Biochemist: The target is a helicase-associated domain-containing protein from Alphaproteobacteria, possibly just one domain: MDTTTFALPATPRQMAYARSLALRNQTLLPWEVQQDRRTLSAWIEAQARMRPATGLPTSKQVAFAERIARIKRRAVPEECFRDRGLLSRWIDSNR

The starting binder is a nanobody: QVQLQESGGGLVQAGGSLRLSCTASGRTFSIYIMGWFRQAPGKDREFVAAINWSGGRTDNAGSVKGRFTISRDNAKNTVYLQMNSLKPEDTAVYYCAAVSFGGGNYVNSFQYWGQGTQVTVSS

Computed backbone of the complex, before any changes:
């Protein structure tokens, strides 16, 4: 059985929504997923289910970041303590 | 504020390779999305590649996919662009860019820019 599927391009409406989700979740919108409507829809669904990366850091996040900073002798930038998403990025980059 | 400085540009024959570097000032490098853009004479600046804060995700423009690889070393506050299989149409000034927040338009959200480095690919 040979099934050949031609990729359909993403629509402008899909692209606008995907960009807003990338902003909300503080992530990259990959170029590759933009080339195929089905792949972009799957990416959008995954992003839409994620908790927004907004608000202040949790106390557990702060404790974890300060532990990493102490052990690895790296300072956490002050703005990270005012933004959950930035602190999460710092943890991701320095753990 | 972050200051960005590119290096590694030059003259290379078609089919050749170059590696660009971009060094950033300050402690905040590890939370930035980093990108490379290029501008040929008489043309608009265009997206080349981007990499997230940890290096875990990358993105490339279709015209350079498979030939260019973006990477970063957060310990050195440096982002790289490995350019292979270079073509004359890759001739441009290459700019390093950074952003801490994504906008509605991924490309239009880049806030900080380097001075640029010239890459010239001869036929």
């Amino acid at each position: 059985m040979d099934t050949t599927t031609f990729a359909l391009p993403a629509t402008p409406r899909q692209m606008a929504y995907a960009r807003s989700l990338a902003l909300r979740n503080q992530t990259l919108l990959p170029w590759e997923v933009q080339q195929d409507r089905r792949t972009l829809s799957a990416w959008i669904e995954a992003q839409a289910r994620m908790r927004p990366a907004t608000g202040l850091p949790t106390s557990k996040q702060v404790a974890f970041a300060e532990r990493i900073a102490r052990i690895k002798r790296r300072a956490v930038p002050e703005e990270c303590f005012r933004d959950r998403g930035l602190l999460s990025r710092w943890i991701d980059s320095n753990r | 504020q972050v200051q960005l400085q590119e290096s590694g540009g030059g003259l290379v024959q078609a089919g050749g390779s170059l590696r660009l570097s971009c060094t950033a000032s300050g402690r905040t490098f590890s939370i930035y999305i980093m990108g490379w853009f290029r501008q040929a004479p008489g043309k608009d600046r265009e997206f080349v590649a981007a990499i997230n804060w940890s290096g875990g995700r990358t993105d490339n423009a279709g015209s350079v996919k498979g030939r260019f690889t973006i990477s970063r070393d957060n310990a050195k506050n440096t982002v790289y662009l490995q350019m292979n299989s270079l073509k004359p149409e890759d001739t441009a000034v290459y700019y390093c860019a950074a952003v801490s927040f994504g906008g509605g338009n991924y490309v239009n959200s880049f806030q900080y820019w380097g001075q640029g480095t010239q890459v010239t690919v001869s036929s």

Where does it sit?

Structural biologist: Numbering each chain sequentially, its CDR1 lies against target Ala75, Pro77, Cys80 and the Arg89 to Asn94 stretch, while CDR2 reaches Asp92 and the region from Gln26 to Trp31. All structures and outcomes here come from comparing computed models, not from measurement. Swapped residues are always the binder's, and their partners the target's.

Biochemist: Are Ile31 to Tyr and Asp59 to Lys worth making? Ile31 packs against Cys80, Arg89 and Trp90; Asp59 hydrogen-bonds to Trp31's backbone, near Glu32.

Structural biologist: Probably not; predicted binding falls, and no reliable pose emerges. Lysine should suit Glu32, but tyrosine may crowd isoleucine's niche.

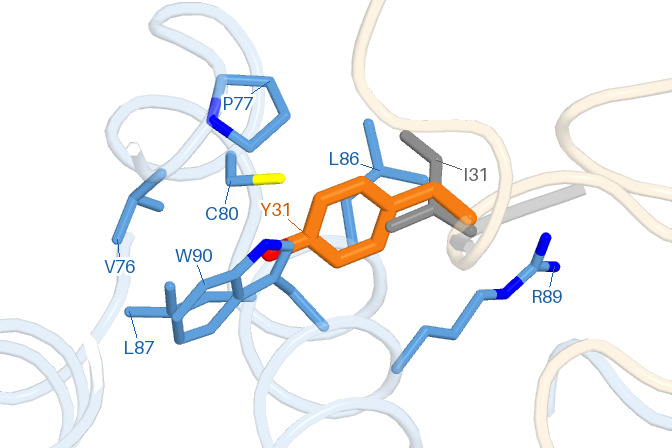
Ile31 to Tyr near Cys80, Arg89 and Trp90, with the old side chain gray, the new orange and target residues blue. In every panel, a dashed line is a polar contact in that particular model; the text counts only contacts that most of the models share.

Biochemist: Do Ile31 to Thr, Ile33 to Met and Arg57 to Met improve on the baseline, our best design so far? Ile33 rests on Leu28, which Arg57 grazes.

Structural biologist: No, a predicted step backward, with uncertain placement. Threonine may be too small and polar to replace Ile31 against Trp90.

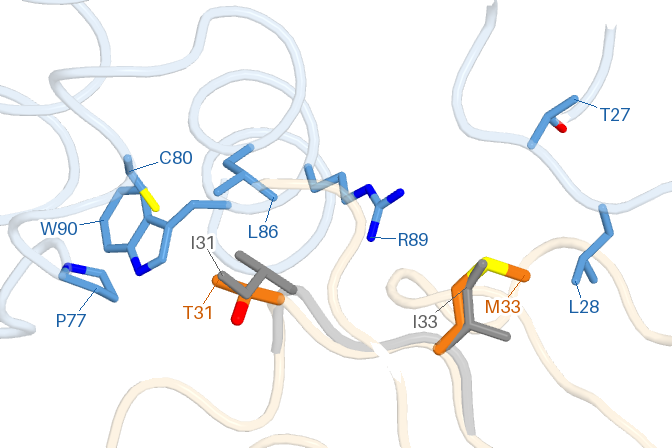
Ile31 to Thr and Ile33 to Met, with Leu28, Cys80 and Trp90.

Biochemist: Evaluate Ser54 to Thr, Arg57 to Leu and Phe101 to Ser. Ser54 hydrogen-bonds to Asp92, Arg57 brushes Thr27 and Leu28, and Phe101 has no steady partner.

Structural biologist: Predicted affinity rises greatly, making this the baseline. Thr54 keeps contact with Asp92 without the hydrogen bond, Leu57 packs against Leu28, and Ser101 skims Leu23 and Arg89. Pairing two leucines plausibly helps by burying nonpolar surface, though no swap is isolated.

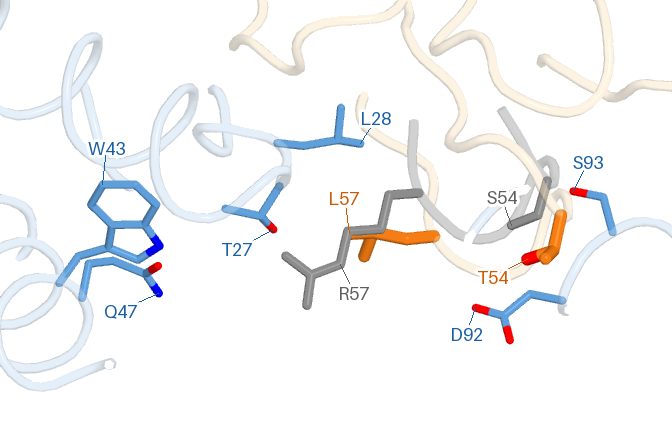
Ser54 to Thr and Arg57 to Leu, with Thr27, Leu28 and Asp92.

Biochemist: How does it bind with Trp53 to Gly, Leu57 to Ser and Gly102 to Pro? Trp53 meets Arg89 and Ser93, Leu57 covers Leu28, and Gly102 is peripheral.

Structural biologist: Far more weakly, by prediction, with no dependable pose. Removing two large nonpolar side chains probably costs packing, and proline restricts CDR3.

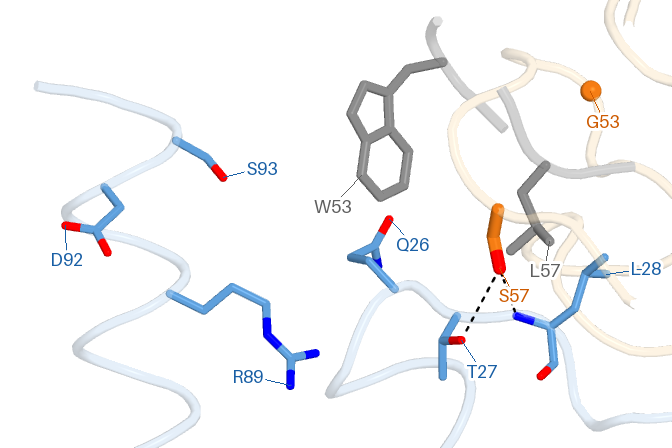
Trp53 to Gly and Leu57 to Ser, with Leu28, Arg89 and Ser93.

Biochemist: Are Ser100 to Leu and Tyr106 to Phe worthwhile? Ser100 makes a backbone hydrogen bond with Arg89; Tyr106 leans on Arg19.

Structural biologist: Probably, yes. A gain is predicted, and both carry forward. Leu100 keeps that bond and adds Leu86; Phe106 adds Leu23 and a backbone bond with Ser20. The pose shifts: binder Ile33 reaches Leu23, Phe47 reaches Arg19, Ala50 reaches Leu28, and Asp59 leaves Trp31 for a salt bridge with Arg19. Covering more of the target's leucines may explain the gain.

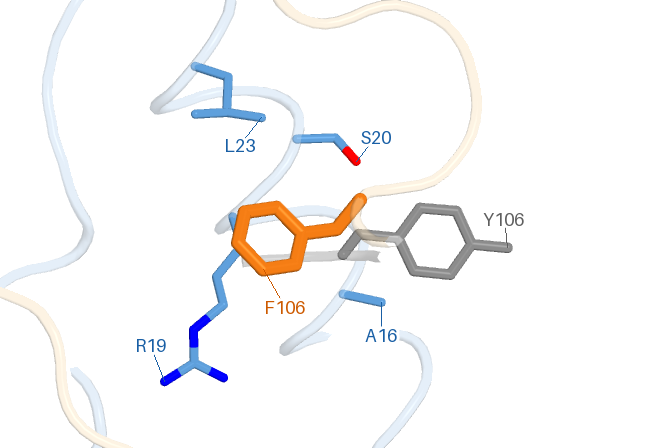
Tyr106 to Phe, with Arg19, Ser20 and Leu23.

Biochemist: Are Trp53 to Phe, Thr54 to Ile and Asp59 to Tyr an improvement? The first two contact Asp92, and Asp59 pairs with Arg19 and Gln34.

Structural biologist: No, a large predicted setback, without a trustworthy pose. Phenylalanine cannot make tryptophan's hydrogen bond to Asp92, and tyrosine lacks aspartate's charge; either could matter.

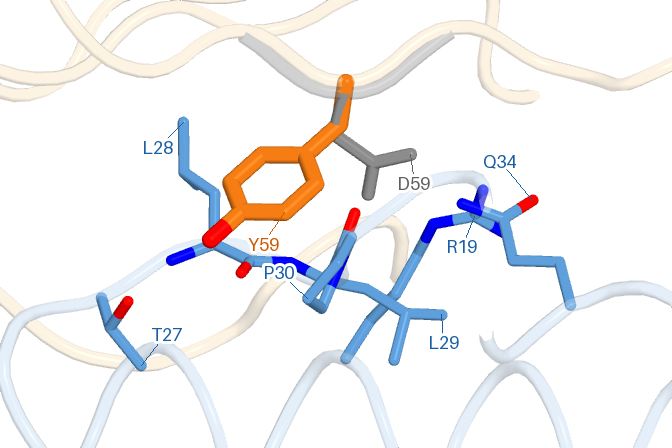
Asp59 to Tyr, with Arg19, Leu29 and Gln34.

Biochemist: Assess Asn52 to Ser, Gly102 to Met and Phe106 back to Tyr. Asn52 grazes Leu28, Gly102 skims Leu23 and Arg24, and Phe106 engages Arg19, Ser20 and Leu23.

Structural biologist: Predicted affinity drops sharply. Ser52 and Met102 make only glancing contacts, and Tyr106 keeps just Arg19. The binder shifts, pulling its Ile33 and Val99 off Leu23, which may be the main cost.

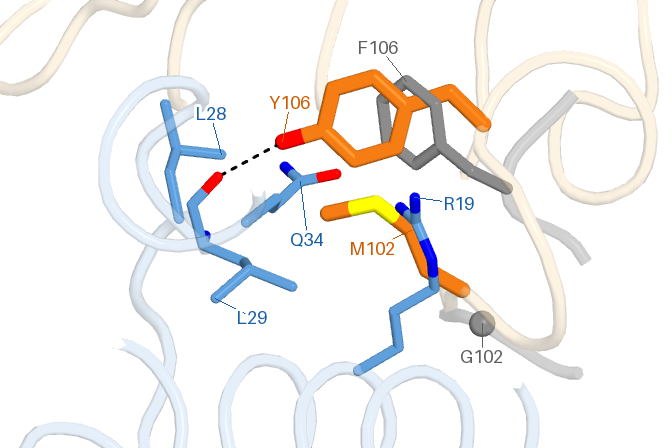
Phe106 to Tyr and Gly102 to Met, with Arg19 and Leu28.

Biochemist: Describe binding with Ser30 to Asn and Asn52 to Trp. Ser30 hydrogen-bonds with Ser93 and Asn94; Asn52 hardly reaches Leu28.

Structural biologist: Much weaker than the baseline in the models, and the placement is unclear. Both replacements are larger and may not fit.

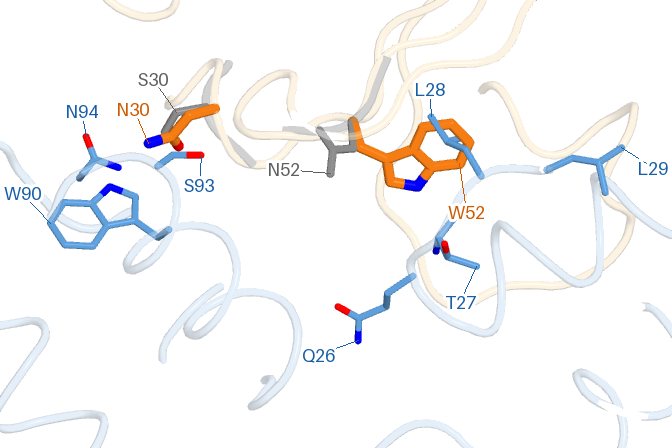
Ser30 to Asn and Asn52 to Trp, with Leu28, Ser93 and Asn94.

Biochemist: Worth trying Ile33 to Val, Asp59 to Leu and Phe106 to Leu? Ile33 and Phe106 share Leu23, while Asp59 pairs with Arg19.

Structural biologist: Probably not; a steep fall is predicted, with no settled pose. Smaller side chains may leave Leu23 uncovered, and leucine cannot form a salt bridge.

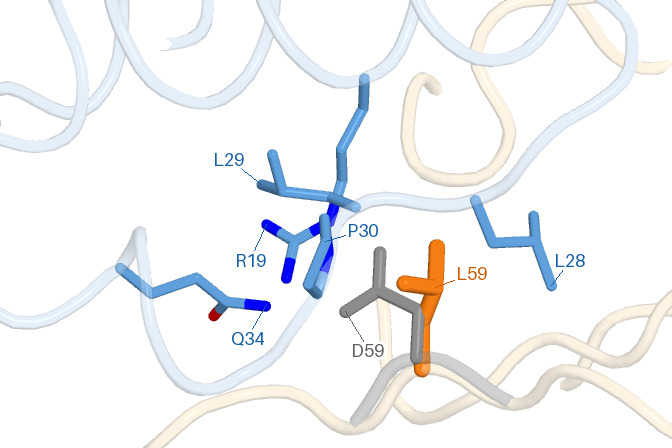
Asp59 to Leu, with Arg19, Leu29 and Gln34.

Biochemist: Would Ile33 to Glu and Gly104 to Ala beat the baseline? Ile33 sits against Leu23; Gly104 brushes Ser20.

Structural biologist: No, they are predicted to be far worse, and the pose is unresolved. Burying a charge against leucine is probably costly.

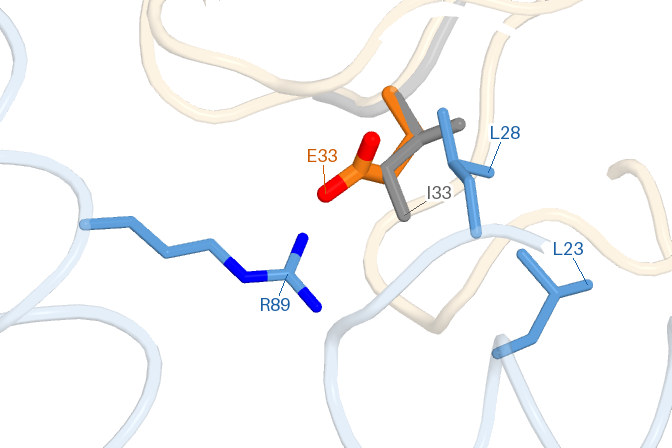
Ile33 to Glu, with Leu23, Leu28 and Arg89.

Biochemist: Evaluate Ile51 to Met, Asp59 to Gln and Phe106 to Ile. Ile51 grazes Leu28; the other two hold Arg19.

Structural biologist: Computed affinity decreases greatly. Met51 stays marginal, Gln59 loses the salt bridge, and Ile106 retains only Arg19. The shifted binder also gives up Ile33 and Val99 packing on Leu23, suggesting these contacts support one another.

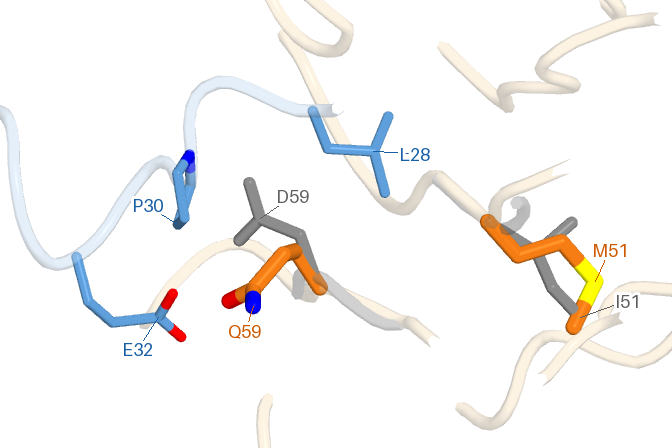
Asp59 to Gln and Ile51 to Met, with Leu28, Pro30 and Glu32.

Biochemist: How does it bind with Ala50 to Pro, Leu100 to Ile and Ser109 to Ile? Ala50 touches Leu28, Leu100 meets Leu86 and Arg89, and Ser109 skims Leu23.

Structural biologist: Much more weakly, the models suggest, with no convincing pose. Proline may distort its strand, and isoleucine's earlier branching may suit Leu86 poorly.

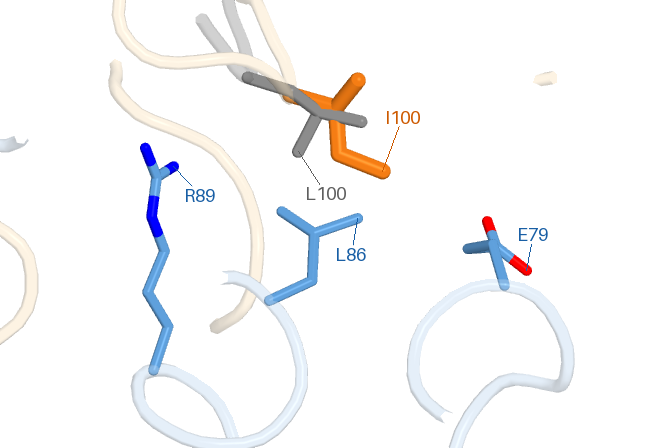
Leu100 to Ile, with Glu79, Leu86 and Arg89.

Biochemist: Are Trp53 to Thr and Phe106 to Thr worth it? Trp53 lies against Gln26 and Arg89, Phe106 against Arg19 and Leu23.

Structural biologist: Probably not; predicted binding falls heavily, and no clear pose remains. Threonine likely cannot replace the broad faces that rings offer to arginine and leucine.

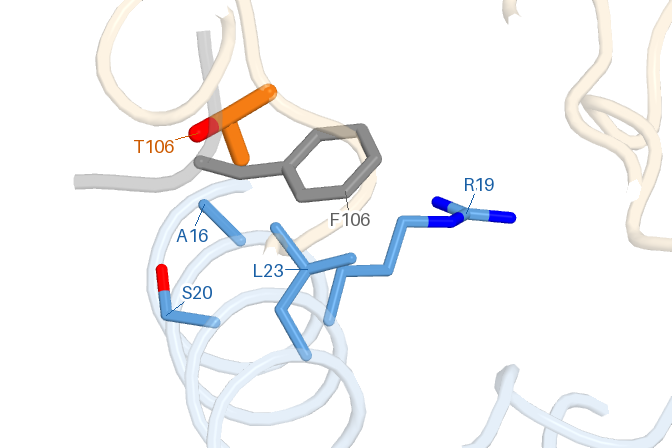
Phe106 to Thr, with Arg19, Ser20 and Leu23.

Biochemist: Do Ser101 to Asp, Gly104 to Ser and Ser109 to Arg improve matters? The originals only brush Leu23 or Ser20.

Structural biologist: No, a large step backward is predicted. Asp101 and Ser104 touch little, but Arg109 lands against Arg19, where like charges may repel. Binder Phe47 and Asp59 slide back toward Trp31, and Ile33 leaves Leu23.

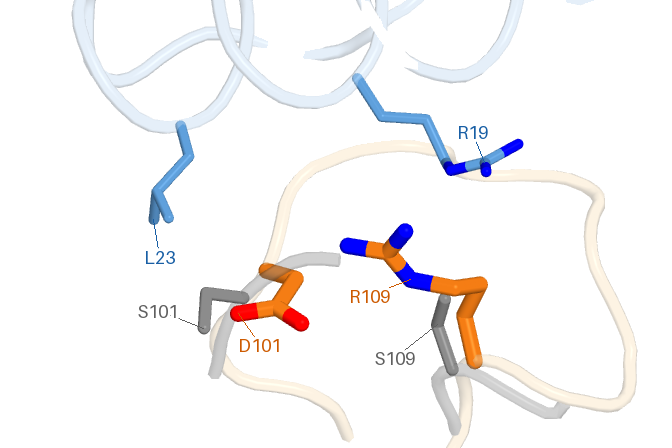
Ser101 to Asp and Ser109 to Arg, with Arg19 and Leu23.

Biochemist: Assess Asn52 to Leu, Thr58 to Lys and Leu100 to Tyr. The first two graze Leu28; Leu100 rests on Leu86.

Structural biologist: Predicted affinity decreases. Leu52 meets Thr27, Lys58 stays marginal, and Tyr100 moves to the target's Thr58, Val62 and Phe81. Binder Ser30 loses its bonds with Ser93 and Asn94. Perhaps tyrosine is too big for leucine's place, forcing a different pose.

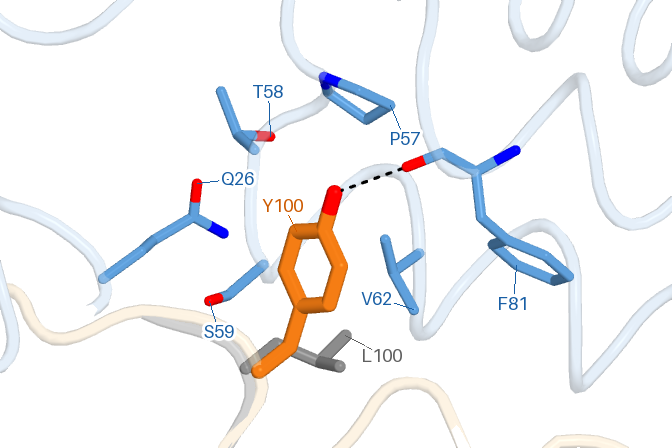
Leu100 to Tyr, with target Thr58, Val62 and Phe81.

Biochemist: Describe binding with Gly102 to Met and Ser109 to Ile. Both originals sit lightly beside Leu23.

Structural biologist: It is modelled as far weaker. Met102 packs against Leu23 and Arg24, and Ile109 against Ser20 and Leu23, while binder Val99 loses Leu23. The contacts don't readily explain so large a drop.

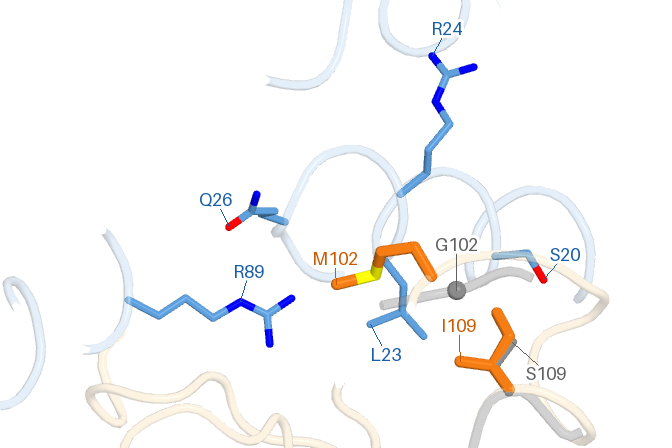
Gly102 to Met and Ser109 to Ile, with Ser20, Leu23 and Arg24.

Biochemist: Are Ser30 to Tyr, Thr58 to Phe and Asn105 to Leu worthwhile? Ser30 bonds with Ser93 and Asn94, Thr58 skims Leu28 and Leu29, and Asn105 brushes Ser20.

Structural biologist: Probably not; a large loss is predicted, with doubtful placement. Tyrosine may be too bulky for serine's close hydrogen bonding.

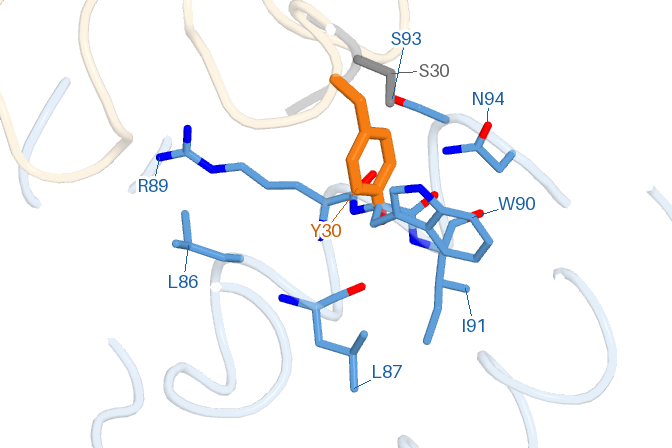
Ser30 to Tyr, with Trp90, Ser93 and Asn94.

Biochemist: Which design comes out best?

Structural biologist: The fifth trial's, carrying Thr54, Leu57, Leu100, Ser101 and Phe106. It is predicted to bind far better than the start, with a confidently modelled interface: QVQLQESGGGLVQAGGSLRLSCTASGRTFSIYIMGWFRQAPGKDREFVAAINWTGGLTDNAGSVKGRFTISRDNAKNTVYLQMNSLKPEDTAVYYCAAVLSGGGNFVNSFQYWGQGTQVTVSS

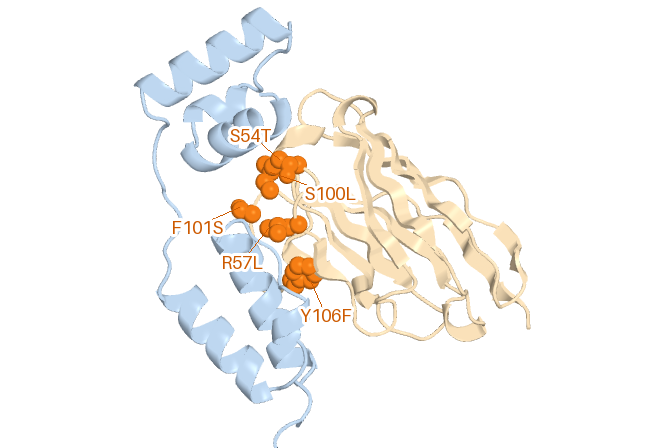
The final complex, target pale blue and binder pale orange, with changed side chains as orange spheres.

Biochemist: What does this target want from a binder?

Structural biologist: Swaps always came in groups, so individual preferences are inferences. The predictions favor nonpolar cover for its leucines: binder Ile33, Val99 and Phe106 on Leu23, Leu100 on Leu86, and Ala50 on Leu28, with leucine at nearby position 57. Binder Ile31 fits against Cys80 and Trp90, and Trp53 supplies both a ring for Arg89 and a hydrogen bond for Asp92. A small polar residue at binder position 30 suits Ser93 and Asn94, and an acid at 59 suits Arg19.

They disfavor shrinking the aromatics at 53 and 106, placing charge against Leu23 or positive charge beside Arg19, and enlarging the small CDR3 residues at 102, 104 and 109, even when that adds contacts.